Redesigning the interface of a small protein binder, one mutant at a time

The target is a cobalamin B12-binding domain-containing protein, from a family whose members bind vitamin B12. The binder is a minibinder of 63 residues. Every structure and every verdict below was computed; nothing was measured in a laboratory.

Target sequence: MVLNRNKIKVLVAKPGLDGHDRGARVLCRFLRDSGYEVIYTGLHKTAEEVANAALQEDVDVLGMSFLSGAHESYVPRILDILKKNGVDLNDMVILVGGTIPEEQFKKMIDLGVDGVFIPGAPMDEISDFIDLKIKEKRDKSSDQHYFVGTKLIKAEDLV

Starting design: MMSEEEKLEDLANVALNGAANYPEVREEYREVLSNPKLREKLLKIMREKYSEEIIELIIRRVQ

In its predicted pose, the starting design met the target mainly through three helices and the loops beside them. On helix 1, the binder's D10 formed a salt bridge with the target's R22, N13 hydrogen-bonded to H20, L16 rested against L67 and G98, and N17 hydrogen-bonded to S65. In the loop that follows, A19 and Y22 lay over a greasy patch that included the target's V26, F30 and M123. On helix 2, E24 paired with R29 and E28 with R22. Near the other end, Y50 touched T99 and P119, while I54, L57, I58 and R61 of helix 4 ran along the target loop from P119 to P122.

Each mutant below was made from the best design so far, called the parent, and compared with it. A mutant that was a better predicted binder became the next parent; otherwise the parent stayed.

1. The first edit was Y50I, in the loop before helix 4. The mutant was a far poorer predicted binder, so the parent stayed. Y50 had lain against the target's T99 and P119; with I50, the model could no longer place the interface with confidence. Isoleucine is greasy but has neither tyrosine's aromatic ring nor its hydroxyl, and that loss probably mattered here.

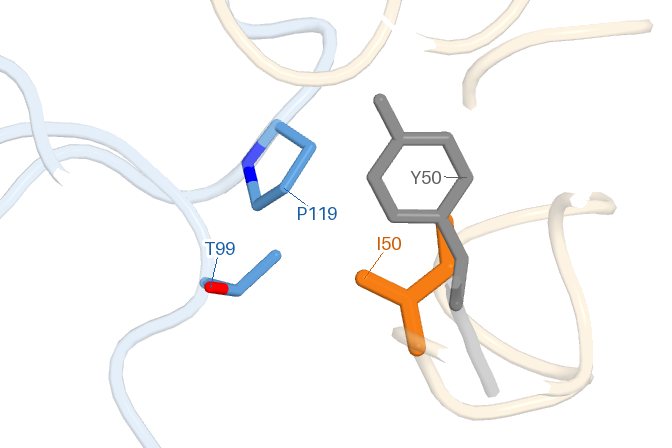
Y50I beside the target's T99 and P119, with the old side chain in gray, the new one in orange and the target's residues in blue. The close-ups each come from a single predicted structure, whose polar contacts are dashed; the description keeps to bonds found in a majority of the models.

2. Two edits came together: A19G, in the loop after helix 1, and I54M, on helix 4. This mutant was a better predicted binder and became the parent. G19 kept only a faint touch on the target's V26 and M123, whereas M54 reached T99 and I118 as well as the P119 that I54 had already met. Methionine's longer, flexible side chain may explain that wider reach, but the pair was never split, so neither edit can claim the gain.

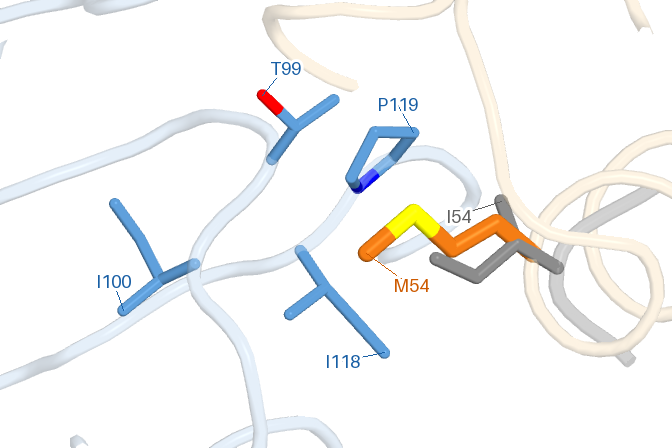
I54M near the target's T99, I100, I118 and P119.

3. The next mutant carried G18K, in the loop after helix 1, and Y50F. It was a far poorer predicted binder than the parent, which was kept. G18 had made only slight contact with the target's A121 and M123, while Y50 sat on T99 and P119. Neither new residue was placed confidently. Phenylalanine keeps the ring and drops only the hydroxyl, while lysine adds length and charge where there was no side chain; the result does not say which edit did the harm.

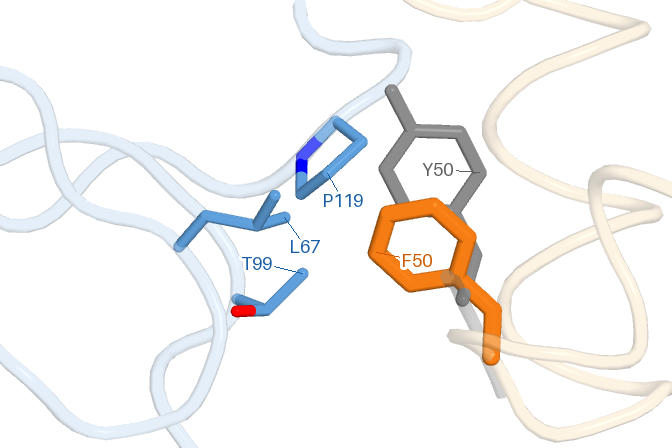
Y50F laid onto the earlier design's pose, near the target's L67, T99 and P119.

4. D10G, on helix 1, was joined by R61Q, near the end of helix 4. Predicted binding was far poorer, and the parent stayed. D10 had held the target's R22 in a salt bridge; the side chain of R61 had hydrogen-bonded to the backbone of G120 and rested on P122. No reliable pose remained for either replacement. Both edits removed a charge, and glycine has no side chain with which to answer R22, but the two effects cannot be separated.

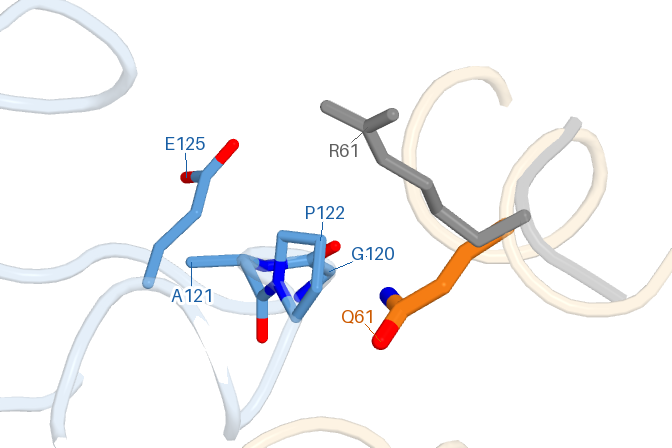
R61Q laid onto the earlier design's pose, near the target's G120, A121, P122 and E125.

5. V14D, on helix 1, and E28Q, on helix 2, were made together, giving a far poorer predicted binder. The parent was retained. V14 had nestled against the target's R22, G23 and V26, and E28 had formed a salt bridge with R22. The mutant's interface could not be modelled with confidence. Glutamine is neutral and cannot form that salt bridge, a likely part of the loss, though V14D may have contributed too.

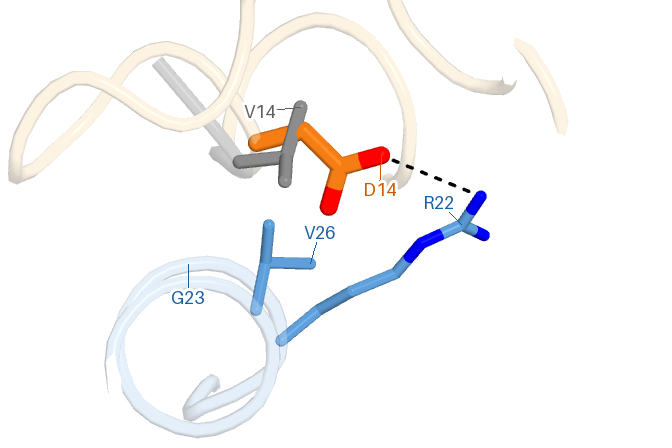
V14D near the target's R22, G23 and V26.

6. A single edit, N21G, changed the loop between helices 1 and 2. The mutant was a better predicted binder, and it became the new parent. N21 had touched the target's P122, and G21 made no lasting contact at all. Elsewhere, the binder's L57 gained a contact with T150. One contact lost and one gained do not explain the improvement; the most that can be said is that the asparagine side chain was not needed here.

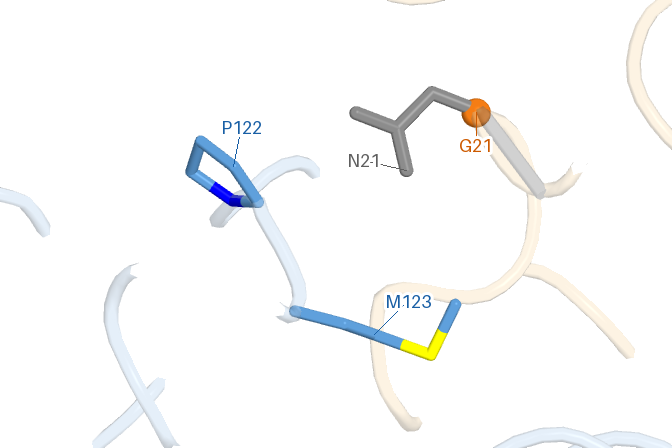
N21G near the target's P122 and M123.

7. E28R and Y50H were tried as a pair. The outcome was a far poorer predicted binder, and the parent was kept. E28 had formed its salt bridge with the target's R22, and Y50 had covered T99 and P119; the model settled on no dependable position for R28 or H50. Arginine puts a positive charge where a negative one had faced R22, so repulsion is a reasonable inference, but Y50H may also have done damage.

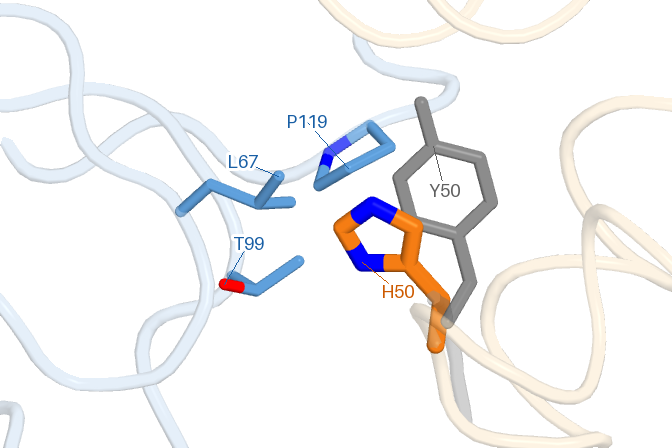
Y50H laid onto the earlier design's pose, near the target's L67, T99 and P119.

8. This mutant combined E9A, on helix 1, with G19L, in the loop after it. It was a far poorer predicted binder, so the parent stayed. Both original residues had been marginal: E9 only grazed the target's H20, and G19 only grazed V26 and M123. Neither replacement had a trustworthy pose. Leucine is greasy, like V26 and M123, so these contacts alone do not explain the fall; its bulk may have fitted badly in place of glycine.

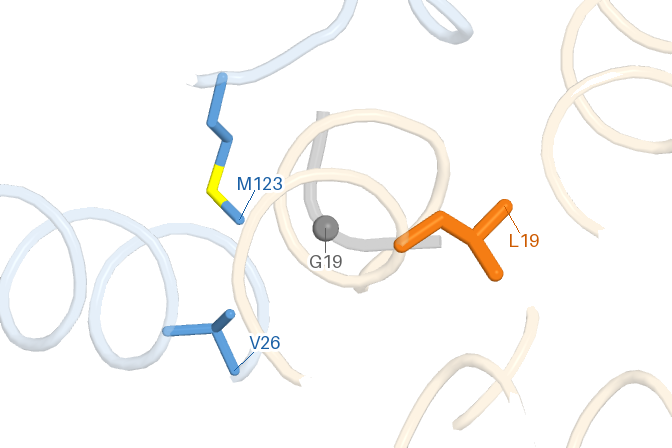
G19L laid onto the earlier design's pose, near the target's V26 and M123.

9. E28P was made alone, on helix 2. It gave a far poorer predicted binder, and the parent was unchanged. The salt bridge between E28 and the target's R22 was the contact at stake, and P28 had no confident placement. Proline has no charge to offer R22 and also tends to disrupt helices, so either property could account for the result.

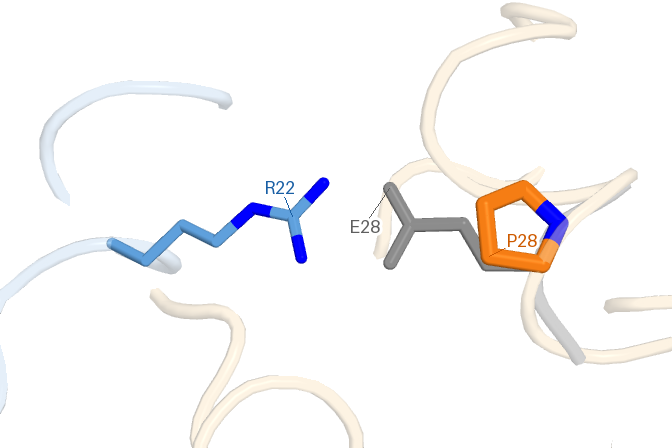
E28P beside the target's R22.

10. L57G, on helix 4, stood alone. The mutant was about as good a predicted binder as the parent, which was therefore kept. L57 had touched the target's I118, G120 and T150, while G57 retained only a weak contact with G120. Losing a greasy side chain would usually be expected to cost something. That it made little difference suggests these contacts added little to the predicted binding.

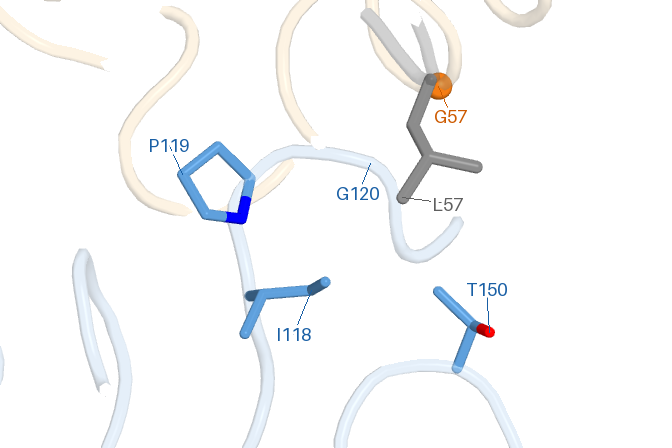
L57G near the target's I118, P119, G120 and T150.

11. E9Q, on helix 1, was also a single edit. Predicted binding was again roughly level with the parent, and the parent stayed. E9 had made only slight contact with the target's H20, and Q9 made none that lasted. The edit removed a negative charge, but at a spot with so little contact, that charge seems to have mattered little.

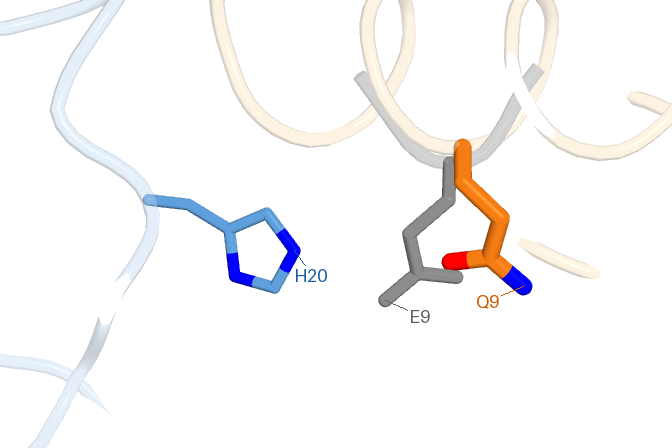
E9Q near the target's H20.

12. The neighboring edits L16F and N17I were made together on helix 1. The mutant was a far poorer predicted binder, so the parent was kept. L16 had rested on the target's G98, while F16 moved to G23 and S65. N17 had hydrogen-bonded through its side chain to S65 and to the backbone of A24; I17 merely touched S65 and G97. The binder's A15 gained a backbone-to-backbone hydrogen bond with G120, and L57 lost I118. Isoleucine's side chain cannot form hydrogen bonds, which plausibly hurt, but L16F was never tested apart from it.

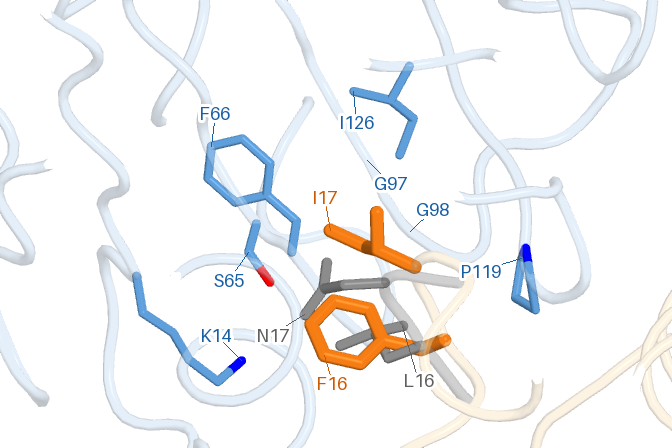
L16F and N17I near the target's K14, S65, F66, G97, G98, P119 and I126.

13. L16N, on helix 1, came with G19M, in the following loop. This mutant was a better predicted binder and became the parent. In place of L16's contact with the target's G98, N16 used its side chain to hydrogen-bond to the backbone of F66 and also touched L67. M19 spread over V26, L27, F30 and M123, where G19 had made only slight contact. E24 gained a salt bridge with R22, and V25 reached V26, while V14, N17 and L57 each lost one contact. A polar side chain meeting backbone and a greasy one meeting a greasy patch both make chemical sense, but the credit belongs to the pair.

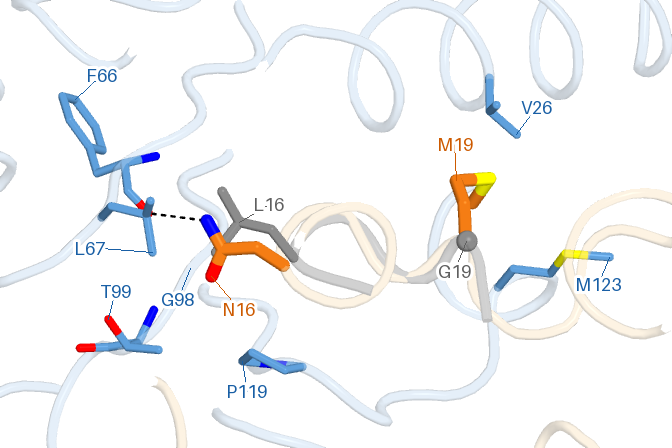
L16N and G19M near the target's V26, F66, L67, G98, T99, P119 and M123.

14. Y22M was a single edit in the loop before helix 2. It made a far poorer predicted binder, and the parent stayed. Y22 had covered the target's V26, R29, F30 and M123 and hydrogen-bonded to D33. M22 kept V26, F30 and M123 and added D124, but lost R29 and the hydrogen bond. M19, E24 and R61 each lost a contact as well. Methionine has no hydroxyl to offer D33, which probably explains part of the drop.

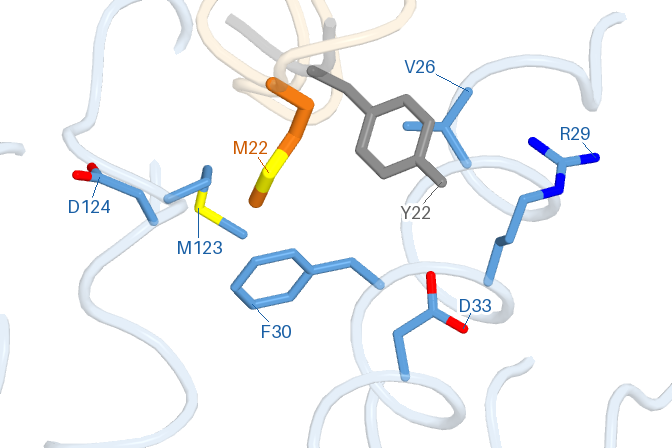
Y22M near the target's V26, R29, F30, D33, M123 and D124.

15. N16F and M19A changed both positions from the thirteenth mutant again. Predicted binding was far poorer, and the parent was kept. F16 touched more of the target, namely S65, F66, L67, G97 and G98, but gave up the hydrogen bond to the F66 backbone. A19 kept only V26 of M19's four contacts. G18 gained a backbone-to-backbone hydrogen bond with A121, and L57 gained I118 and T150, while D10, V14 and N17 lost contacts. More contacts at position 16 did not make up for the other losses, though the two edits cannot be judged separately.

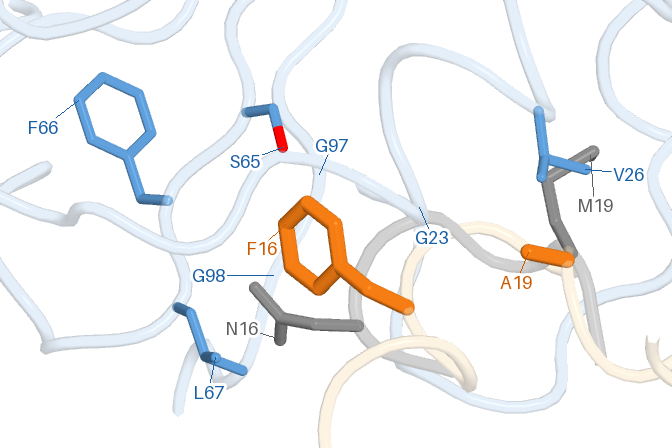
N16F and M19A near the target's G23, V26, S65, F66, L67, G97 and G98.

16. E28M was made alone on helix 2. The mutant was a far poorer predicted binder, leaving the parent in place. The salt bridge to the target's R22 disappeared, and M28 found no lasting contact to replace it. Methionine is close to glutamate in size but uncharged, which points to the negative charge as what this position supplied.

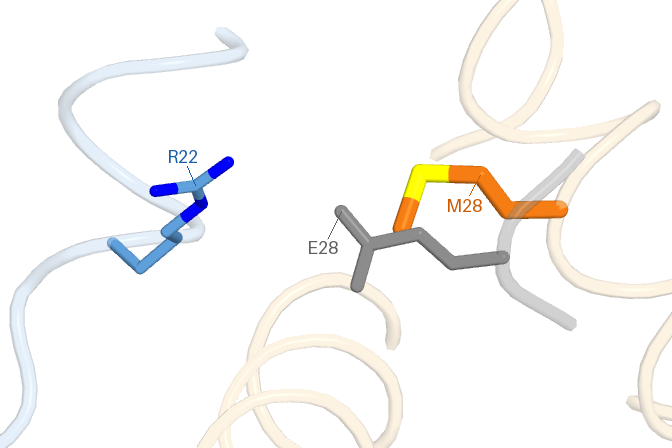
E28M beside the target's R22.

17. A15I, on helix 1, was paired with R61Y, on helix 4. This was a far poorer predicted binder, and the parent stayed. A15 had sat lightly against the target's P119 and G120; R61 had hydrogen-bonded to the backbone of G120 and lain along G120 and P122. Neither new side chain was placed confidently. Isoleucine adds bulk in what may be a close space, and tyrosine lacks arginine's charge, but the result does not show which mattered more.

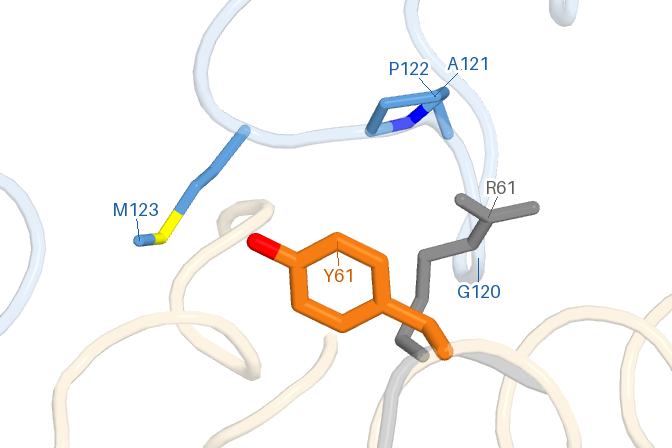
R61Y laid onto the earlier design's pose, near the target's G120, A121, P122 and M123.

18. Y50A returned to the loop before helix 4 as a single edit. The mutant was a far poorer predicted binder, and the parent was kept. The contacts of Y50 with the target's T99 and P119 were at stake, and A50 had no dependable pose. Alanine leaves almost nothing of the tyrosine side chain, so the loss of its ring and hydroxyl is the likely cause.

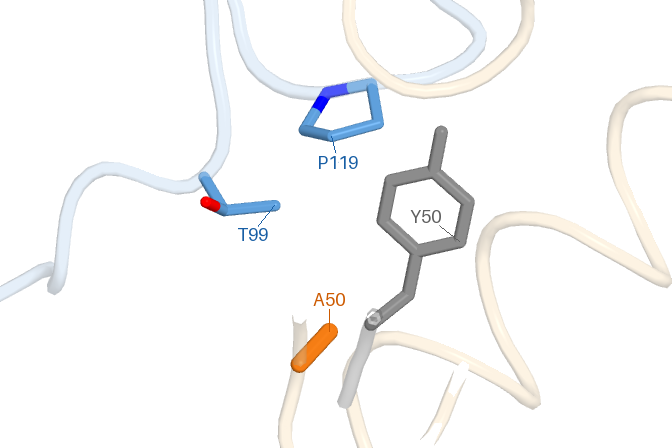
Y50A beside the target's T99 and P119.

The best design overall was the thirteenth mutant, which carries L16N, A19M, N21G and I54M relative to the start. It is a far better predicted binder than the starting design, with a confidently modelled interface.

Final design: MMSEEEKLEDLANVANNGMAGYPEVREEYREVLSNPKLREKLLKIMREKYSEEMIELIIRRVQ

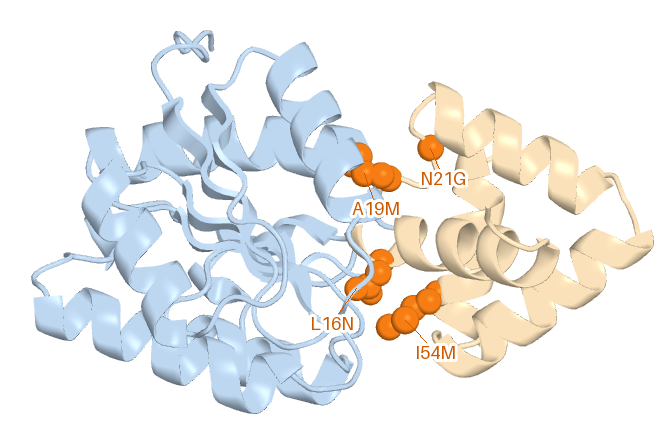
The whole final complex, with the target in pale blue, the binder in pale orange and the side chains that differ from the start as orange spheres.

What this target wants, as far as the predictions show, is first of all negative charge facing its R22. Position 28 of the binder is the clearest case: proline and methionine each failed alone, and glutamine and arginine failed in pairs, so the predictions favor keeping glutamate. D10 and E24 also pair with R22, and E24 with R29, but D10 was changed only alongside R61, and E24 was never changed.

The predictions also favor tyrosine at two places. At position 50, beside T99 and P119, isoleucine and alanine failed alone, and phenylalanine and histidine failed in company. At position 22, tyrosine covers the patch around V26 and F30 and hydrogen-bonds to D33, and methionine was a poor substitute.

Around that patch, a long, flexible, greasy side chain at position 19 looks favorable, since methionine arrived with a gain. Leucine there came with a loss, so greasiness alone is no guarantee. Methionine at 54, along T99, I118 and P119, also arrived with a gain. Small polar side chains suit positions 16 and 17, near F66 and S65; phenylalanine at 16 failed twice, each time with a partner edit. Arginine at 61 is best kept for its bond to the G120 backbone, though it too was tested only in pairs.

Some positions have room to vary. Glycine served well at 21, and in an earlier parent E9Q and L57G changed little. The main things to avoid are losing the charge at 28, replacing the tyrosines at 22 and 50, and judging an edit by its number of contacts alone.